# Nanobody designs against a Myxococcota HEAT repeat domain-containing protein

Target, a HEAT repeat domain-containing protein from Myxococcota (possibly a single domain of it): MVFGLFSKEKSLQKTIEKATNKLAQQVDRMGALEKLREEATEEALFGLCKRFGVTSMKGVEDEQEKHWVVETLVAKGSAALPPLVKYMKGAQQLAFPLRVLERIADKPKVLEVVDEIFASEPPGYVRMPERRIDLMRWYSEWKPATDAEVVDRLAPYVVDFDENSRFTAIEGLDGKDPEKIAPPLITALLRPEEESGRIKRTIVEVLAKSKAPLGDQAAHVTAAIQGAGPLADDFKVDGAIVKKR

Starting nanobody, numbered sequentially rather than by an antibody scheme: EVQLQASGGGLVQAGGSLRLSCAASGRTFGLLVFAWFRQAPGKEREFVTAISLTGSRTSYTDSVKGRFTISRDNAKNTVYLEMNSLKPEDTAVYYCATEWAGAPLSPSEESKYDYWGQGTQVTVSS

Predicted structure:
């Protein structure tokens, strides 16, 4: 009995290593992935998730294999949820796992998982911000989320350390309720620490497109646009709204 | 830096109502989460309620659910606590507190709140 358990664990780990070998041929990775699907234990399904964290040499094959894993985990339904959530807690790339999560869990469960991941990703310096960027990008497009839910989660990152993180958060607010996006975007625009012309332009473009109400901050936003050189050529404030010239 | 000014406390009969206000100063109101805490004489300060940046997520301690309502007016940089059906047990100094939005709403963790108001006294007589 003990020897048989050791042998099964060694065989499973060997299969996972084959499935995640970025240098192997596609046929060999797929053969291993199919074995994991057939095994279907929690450990095997966690092994399928590990394919998401590896980029194989050919981009077309990489995309095909990850899509196949998405559909395979979705077909397993709620049985895939525990291993998926376990994988996501440690994963640096969340784009594909999130596509599985939204299809196998209801809104309350998705929010529970996503809220825990946001908690593990507070704004501030990180060496590799891809985890929070993937999460924000996905969340902004996730149709069951209300505008208020999106704004509550993305707004803190409009002042994040990483410029691409700030950019992703600002883009994720685009198209949301103008009254809800105005306060965080105005705060981000007016903070003196923001020195990126790209970020300032992106904020101003979103404020203009949404017709976000500036309220009593209209004069401060006017001054910020005038002080940002080329922005004044393209934008103005009129009627407490940012407008394209 | 944020400065918080709580007001609206006073003496009220049991069963009565009060509305507390917490006015915030500074340019960062748009990124803040707010909470109310209270401290009764001889007791530790305890969590009462919190509100997310948009107002869409609220949290309440069990003893005030259904009686207290937190709200915010971002245009006025002000958070409100409407307290109804007041009981003598609600007697306390009420403090507003705030933190940067973006942490998960962990409302009972006092140490997560960076800025605190001076407090306003609520006294509920029998």
């Amino acid at each position: 009995m003990v020897f048989g358990l050791f042998s099964k664990e060694k065989s499973l780990q060997k299969t996972i290593e084959k499935a995640t070998n970025k240098l192997a041929q596609q046929v060999d990775r797929m053969g291993a992935l199919e074995k994991l699907r057939e095994e279907a234990t929690e450990e095997a399904l966690f092994g399928l998730c590990k394919r998401f964290g590896v980029t194989s040499m050919k981009g077309v094959e990489d995309e095909q294999e990850k899509h196949w894993v998405v559909e395979t985990l979705v077909a397993k339904g709620s049985a895939a949820l525990p291993p998926l959530v376990k994988y996501m807690k440690g994963a640096q790339q969340l784009a594909f796992p999130l596509r599985v999560l939204e299809r196998i869990a209801d809104k309350p469960k998705v929010l529970e998982v996503v809220d825990e991941i946001f908690a593990s990703e507070p704004p501030g310096y990180v060496r590799m911000p891809e985890r929070r960027i993937d999460l924000m990008r996905w969340y902004s497009e996730w149709k069951p989320a209300t505008d208020a839910e999106v704004v509550d989660r993305l707004a803190p990152y409009v002042v994040d350390f990483d410029e691409n993180s700030r950019f992703t958060a600002i883009e994720g607010l685009d198209g949301k309720d103008p009254e809800k996006i105005a306060p965080p975007l105005i705060t981000a625009l007016l903070r003196p620490e923001e020195e990126s012309g790209r970020i300032k332009r992106t904020i101003v473009e979103v404020l203009a497109k949404s017709k976000a109400p500036l309220g009593d901050q209209a004069a401060h936003v006017t001054a910020a646009i005038q002080g940002a050189g080329p922005l004044a050529d393209d934008f103005k404030v009129d009627g407490a709204i940012v407008k394209k010239r | 830096e944020v400065q918080l000014q709580a007001s609206g406390g006073g003496l009220v009969q049991a069963g009565g109502s009060l509305r507390l206000s917490c006015a915030a100063s500074g340019r960062t109101f748009g990124l803040l989460v707010f909470a109310w805490f209270r401290q009764a004489p001889g007791k530790e300060r305890e969590f009462v309620t919190a509100i997310s940046l948009t107002g869409s997520r609220t949290s309440y301690t069990d003893s005030v659910k259904g009686r207290f309502t937190i709200s915010r007016d971002n245009a006025k940089n002000t958070v409100y606590l409407e307290m109804n059906s007041l009981k003598p047990e609600d007697t306390a100094v009420y403090y507003c507190a705030t933190e940067w939005a973006g942490a998960p709403l962990s409302p009972s963790e006092e140490s997560k709140y960076d800025y605190w108001g001076q407090g306003t006294q609520v006294t509920v007589s029998s």

All structures and binding changes described here were predicted by a computational model, and none was measured.

Design 1. T54N/S56Y changed two binder CDR2 residues that both hydrogen-bonded to target D152 and lay against A148, with T54 also touching target V151. With the starting nanobody as the baseline, the pair sharply lowered predicted affinity and was dropped. No reliable binding pose emerged. Small hydroxyl side chains may suit the space around D152 better than larger ones, though neither mutation was tested alone.

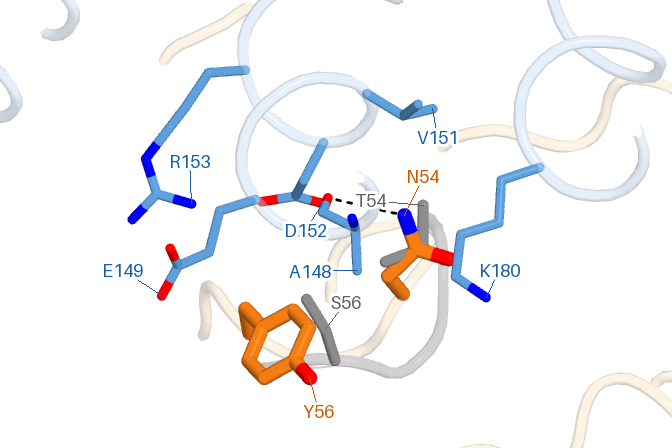
T54N/S56Y, with the old side chains in gray, the new ones in orange and target residues, including A148, V151 and D152, in blue. Only one of the repeated predictions is pictured each time, with dashes for its possible hydrogen bonds; the description keeps to bonds found in a majority of the models.

Design 2. In S52T/L53F, the original serine hydrogen-bonded to target D152, while the leucine bonded to D152 through a backbone contact and touched A155. Relative to the starting nanobody, modelled binding was about unchanged, and the pair was not kept. In a shifted pose, both bonds to D152 survived and F53 met target V151 and P183. Binder F29 and L32 also reached target P183 and A155, respectively. Threonine retains a hydroxyl, which probably let it stand in for serine.

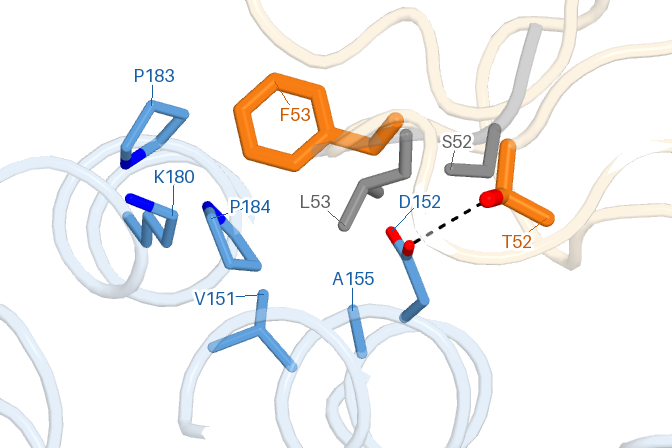
S52T/L53F with target V151, D152, A155 and P183.

Design 3. L53P/S56N replaced the leucine resting on target A155 and the serine resting on A148, both also hydrogen-bonded to D152. The variant was predicted to be strongly affinity-lowering against the start, and it could not be placed on the target with confidence. Proline restricts the backbone and lacks an amide hydrogen, so it may have disrupted the backbone bond to D152, but S56N could also have contributed.

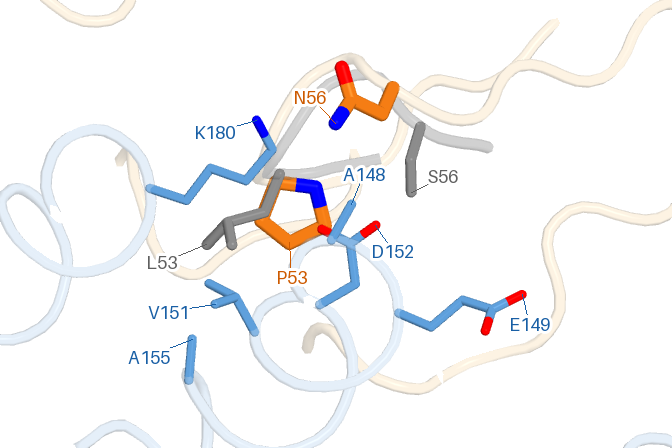
L53P/S56N with target A148, D152 and A155.

Design 4. L53W/A103I changed the same leucine, beside target D152 and A155, and a CDR3 alanine with no consistent target contact. Taking the start as the baseline, computed affinity fell steeply. The model gave no dependable pose from which to read new contacts. Both mutations added bulk, so crowding at either site was a possible cause.

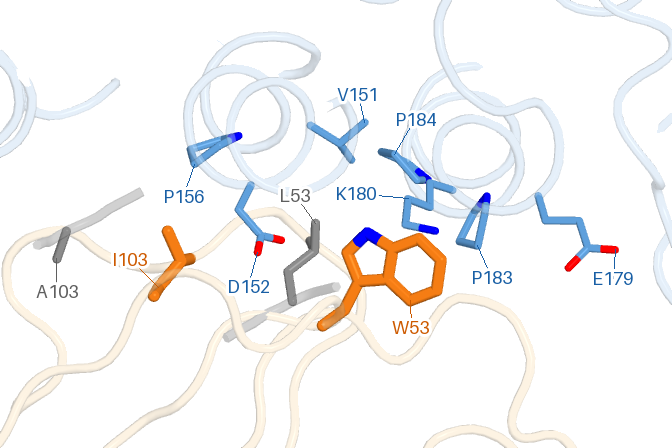
L53W/A103I with target V151, D152, P156 and P183.

Design 5. L53F/R57K altered the leucine at target D152 and A155 along with a CDR2 arginine, which formed a salt bridge to target D115 and lay against the similarly charged R153. Relative to the start, predicted binding deteriorated greatly, and no convincing pose was found. L53F had been tolerated in design 2, which cast suspicion on the lysine. However, S52T had accompanied it there, so the cause remained open.

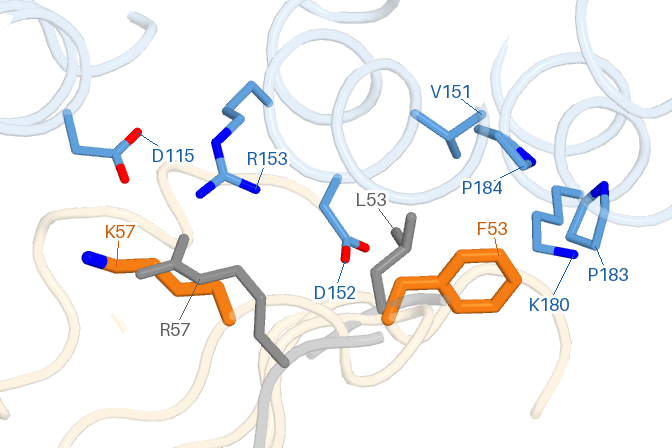
L53F/R57K with target D115, V151, D152 and R153.

Design 6. P104I/L105G replaced a CDR3 proline that touched target A119 and a leucine without a lasting target contact. The variant was predicted to be affinity-enhancing over the start and became the best design so far, with both mutations carried forward. Neither new residue held a steady contact in this model, so the contacts did not explain the gain. Removing a proline and adding a glycine may have let the loop settle differently.

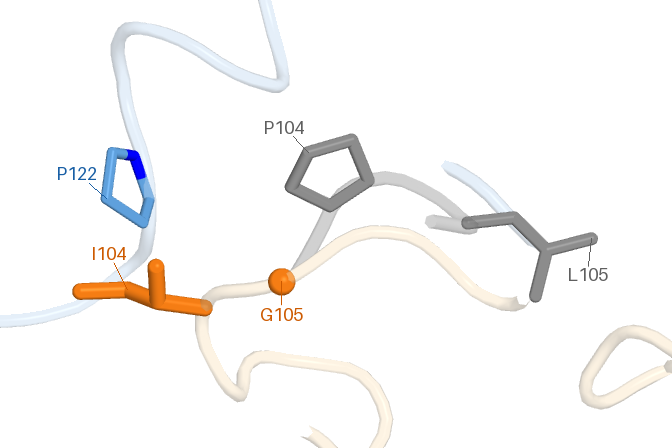
P104I/L105G near target P122, with the old binder laid onto the new pose.

Design 7. G102V added a branched side chain at a CDR3 glycine that only grazed target P156. With design 6 as the baseline, it lowered predicted affinity. The valine came into no firmer contact with P156, although binder R57 now leaned on target R153. The loop may have needed the flexibility or small size of glycine here.

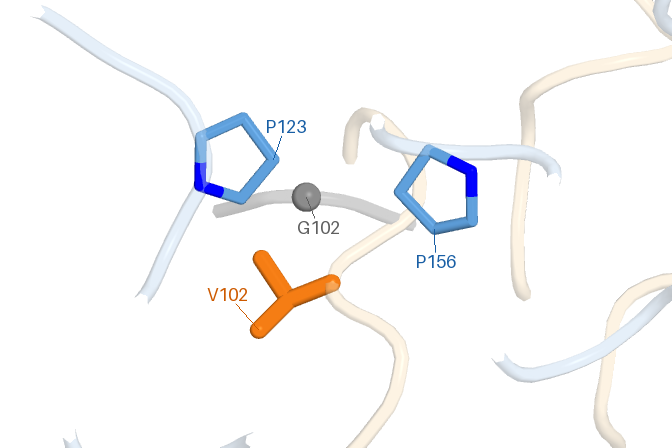
G102V with target P123 and P156.

Design 8. G102M put a longer, unbranched side chain at the same glycine on the fringe of target P156. Relative to design 6, modelled binding deteriorated. Methionine also merely brushed P156, and binder R57 again gained contact with target R153. Similar results from two differently shaped hydrophobic residues suggested that the cost lay in losing glycine.

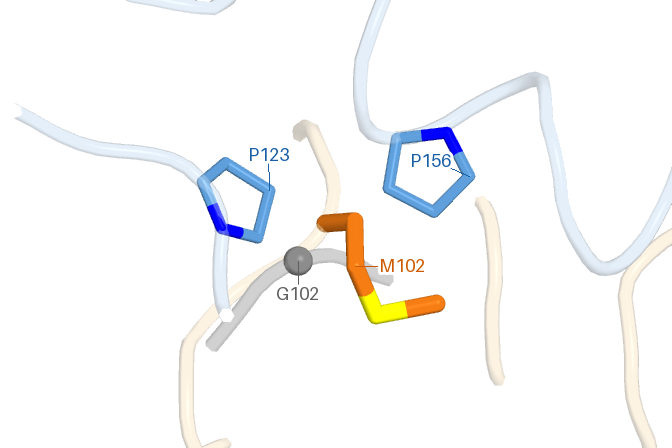
G102M with target P123 and P156.

Design 9. L31G removed a CDR1 side chain that sat among target A155, V159, P184 and T187. The variant was computed to be strongly affinity-lowering compared with design 6. G31 kept no stable contact, and new packing between binder R57 and target R153 did not compensate. Leucine probably anchored the binder by covering this largely nonpolar patch and shielding it from water.

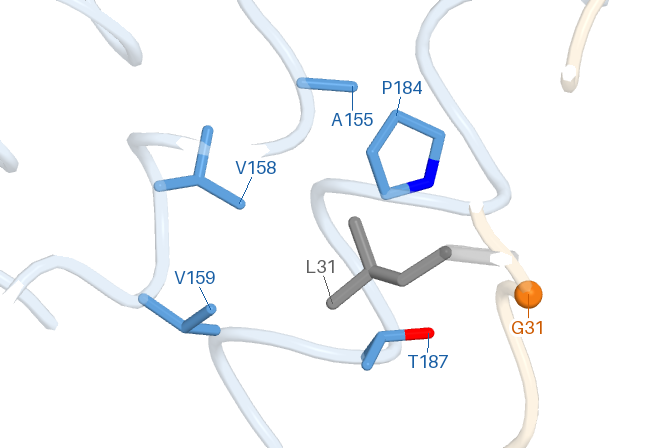
L31G with target A155, V158, V159, P184 and T187.

Design 10. T54V/S56D exchanged two residues that hydrogen-bonded to target D152, with T54 also lying against target A148 and V151. Against the baseline of design 6, predicted affinity dropped sharply, and the binder had no well-defined pose. Valine resembles threonine in shape but lacks its hydroxyl, while aspartate would bring a negative charge close to D152. Either could have upset the bonding around that carboxylate.

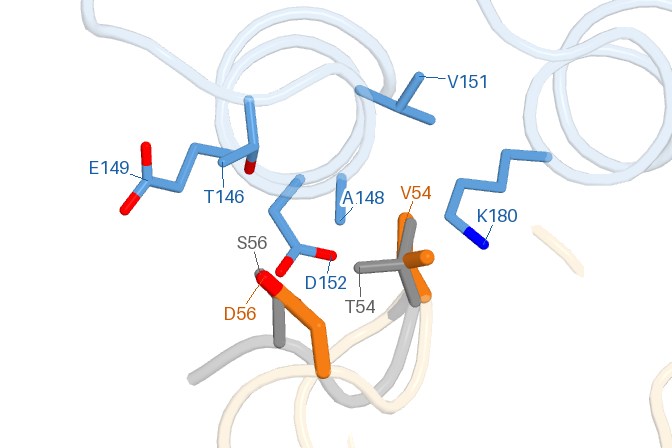
T54V/S56D with target A148, E149, V151 and D152.

Design 11. G30S changed a CDR1 glycine in light contact with target P183, P184 and T187. Relative to design 6, computed binding weakened. Even so, the serine rested on P183 and hydrogen-bonded to its backbone and to T187, and binder I104 gained contact with target D152. These additions did not account for the loss, though a new hydrogen bond need not repay the cost of stripping water from its partners.

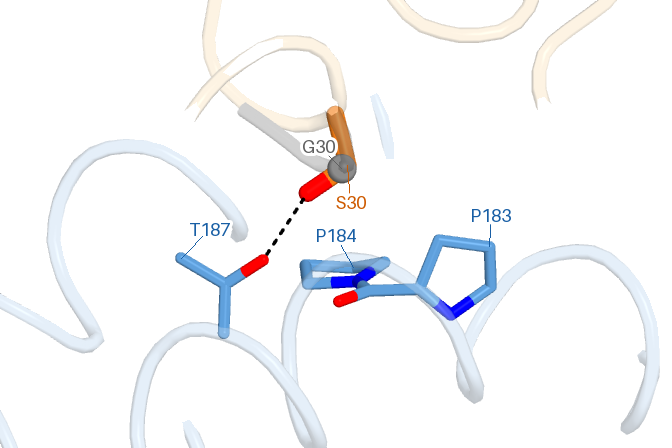
G30S with target P183, P184 and T187.

Design 12. S52Q placed a longer, neutral side chain at a serine that hydrogen-bonded to target D152. The variant was predicted to be roughly affinity-preserving, and design 6 remained the best design so far. Q52 hardly reached D152, and binder S56 also lost its bond to that residue. Meanwhile, binder R27 gained a backbone hydrogen bond to target T187, and framework residue N74 met target P183. These gains may have offset the losses.

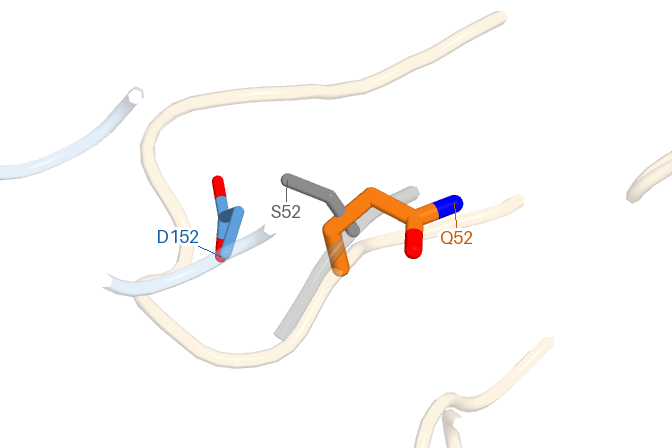
S52Q with target D152.

Design 13. L53I swapped in an isomer of the leucine, whose only steady contact at this stage was a backbone hydrogen bond to target D152. With design 6 as the baseline, it raised predicted affinity and was carried forward in the new best design so far. I53 kept the bond and settled against target A155 and P156, while binder R27 gained a backbone hydrogen bond to target T187. Branching closer to the backbone probably fitted this nonpolar stretch of helix better.

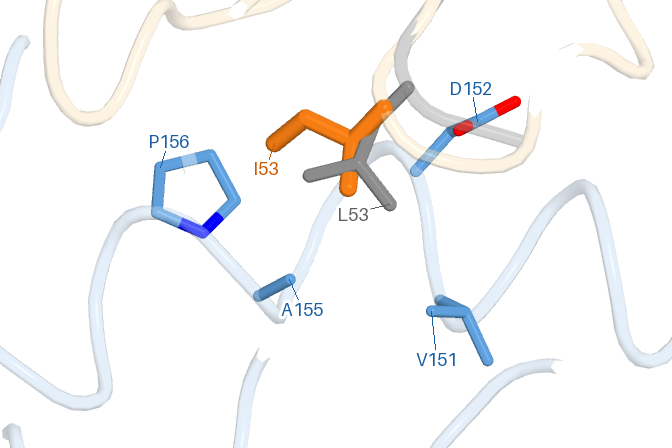
L53I with target V151, D152, A155 and P156.

Design 14. G30S was tried again, now alongside I53, with the glycine still skimming target P183, P184 and T187. Relative to design 13, modelled binding stayed about the same, and the mutation was not kept. The serine made the same contacts as in design 11, but the pose shifted. Binder R27 traded its bond to target T187 for contact with P192 and a salt bridge to E193, and binder I53 pressed against target D152. Binder L31 lost target V158, while binder R57 no longer held its charge near target R153. The gains and losses apparently cancelled.

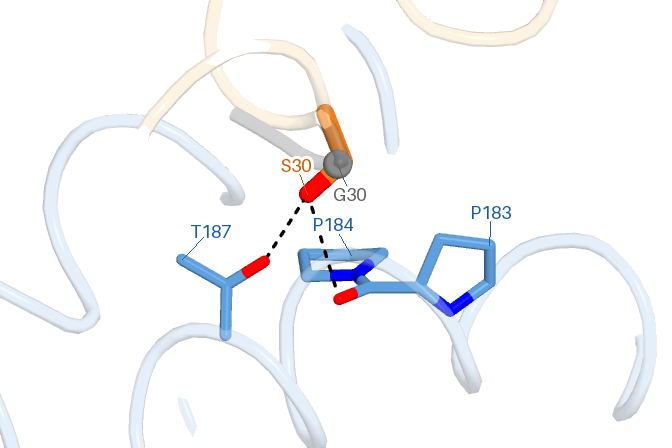
G30S with target P183, P184 and T187.

Design 15. S52K introduced a positive charge at the serine bonded to target D152. The variant was predicted to be strongly affinity-lowering against design 13, with no trustworthy pose. Although lysine could in principle pair with aspartate, its long, charged side chain may not have been accommodated here. Neutral glutamine had been tolerated, so loss of the serine's hydrogen bond was unlikely to be the whole cause.

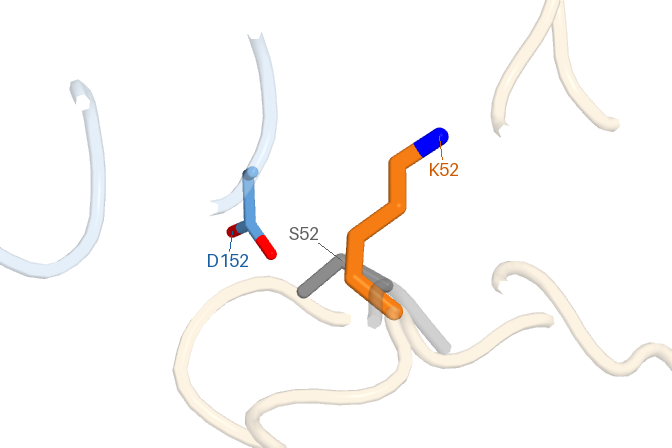
S52K near target D152, with the variant laid onto the earlier design's pose.

Design 16. G30K put a lysine at the glycine that lay loosely against target P183, P184 and T187. From the baseline of design 13, computed affinity fell by a large margin. K30 touched P183, but binder R27 lost its bond to target T187, and binder L31 and A101 lost contact with target V158 and P156, respectively. The long side chain probably pushed neighbouring residues off the surface. Together with the serine results, this suggested little room at position 30.

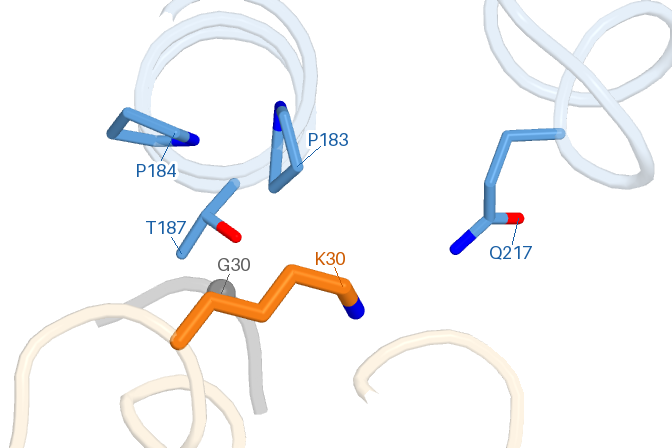
G30K with target P183, P184, T187 and Q217.

Design 17. G26K/S106N changed a CDR1 glycine and a CDR3 serine, neither in regular contact with the target. Relative to design 13, predicted binding improved, and both mutations were kept. K26 formed a salt bridge with target D216 and lay against Q217, while N106 made no steady contact and binder R27 lost its bond to target T187. The new charge pair was a plausible source of the gain, but an indirect effect of S106N could not be excluded.

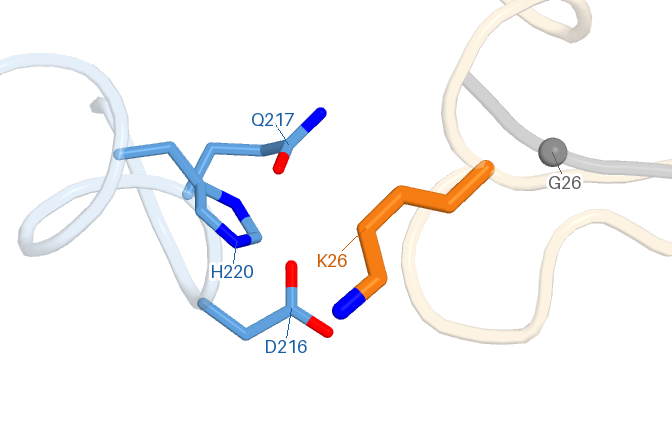
G26K with target D216, Q217 and H220.

The best design overall was design 17, which carried G26K/L53I/P104I/L105G/S106N. It was predicted to bind far better than the starting nanobody, and its interface was modelled with confidence.

Final sequence: EVQLQASGGGLVQAGGSLRLSCAASKRTFGLLVFAWFRQAPGKEREFVTAISITGSRTSYTDSVKGRFTISRDNAKNTVYLEMNSLKPEDTAVYYCATEWAGAIGNPSEESKYDYWGQGTQVTVSS

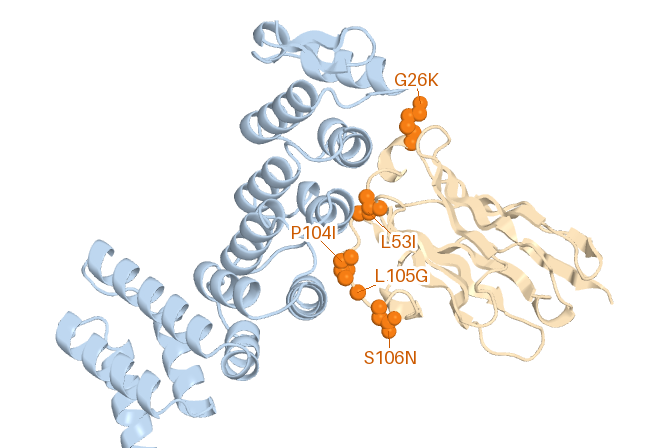
The whole final complex, with the target in pale blue, the binder in pale orange and side chains that differ from the start as orange spheres.

For this target, the predictions favored a binder that combined hydrogen bonds to D152 with nonpolar packing on the nearby helices. Binder S52 and T54 supplied small hydroxyl side chains for D152, backed by backbone bonds from positions 53 and 54, although position 52 tolerated other neutral polar residues. Isoleucine was the best residue tried at 53, where it covered target A155 and P156. Position 31 called for a hydrophobic side chain such as leucine to span target A155, V158, V159, P184 and T187. Binder W100, A101 and N74 added packing but were never varied.

Around that core, the predictions favored keeping glycine at binder positions 30 and 102. They also favored K26, within reach of target D216, and I104, which lay against target D115 and R153 in the final model, though these were tested only together with N106 and G105, respectively. The clearest things to avoid were removing the side chain at 31 and placing lysine at 30 or 52. Replacing T54 and S56 together was also very costly to predicted binding, as were the pairs containing L53P, L53W or R57K, whose individual effects remained unresolved.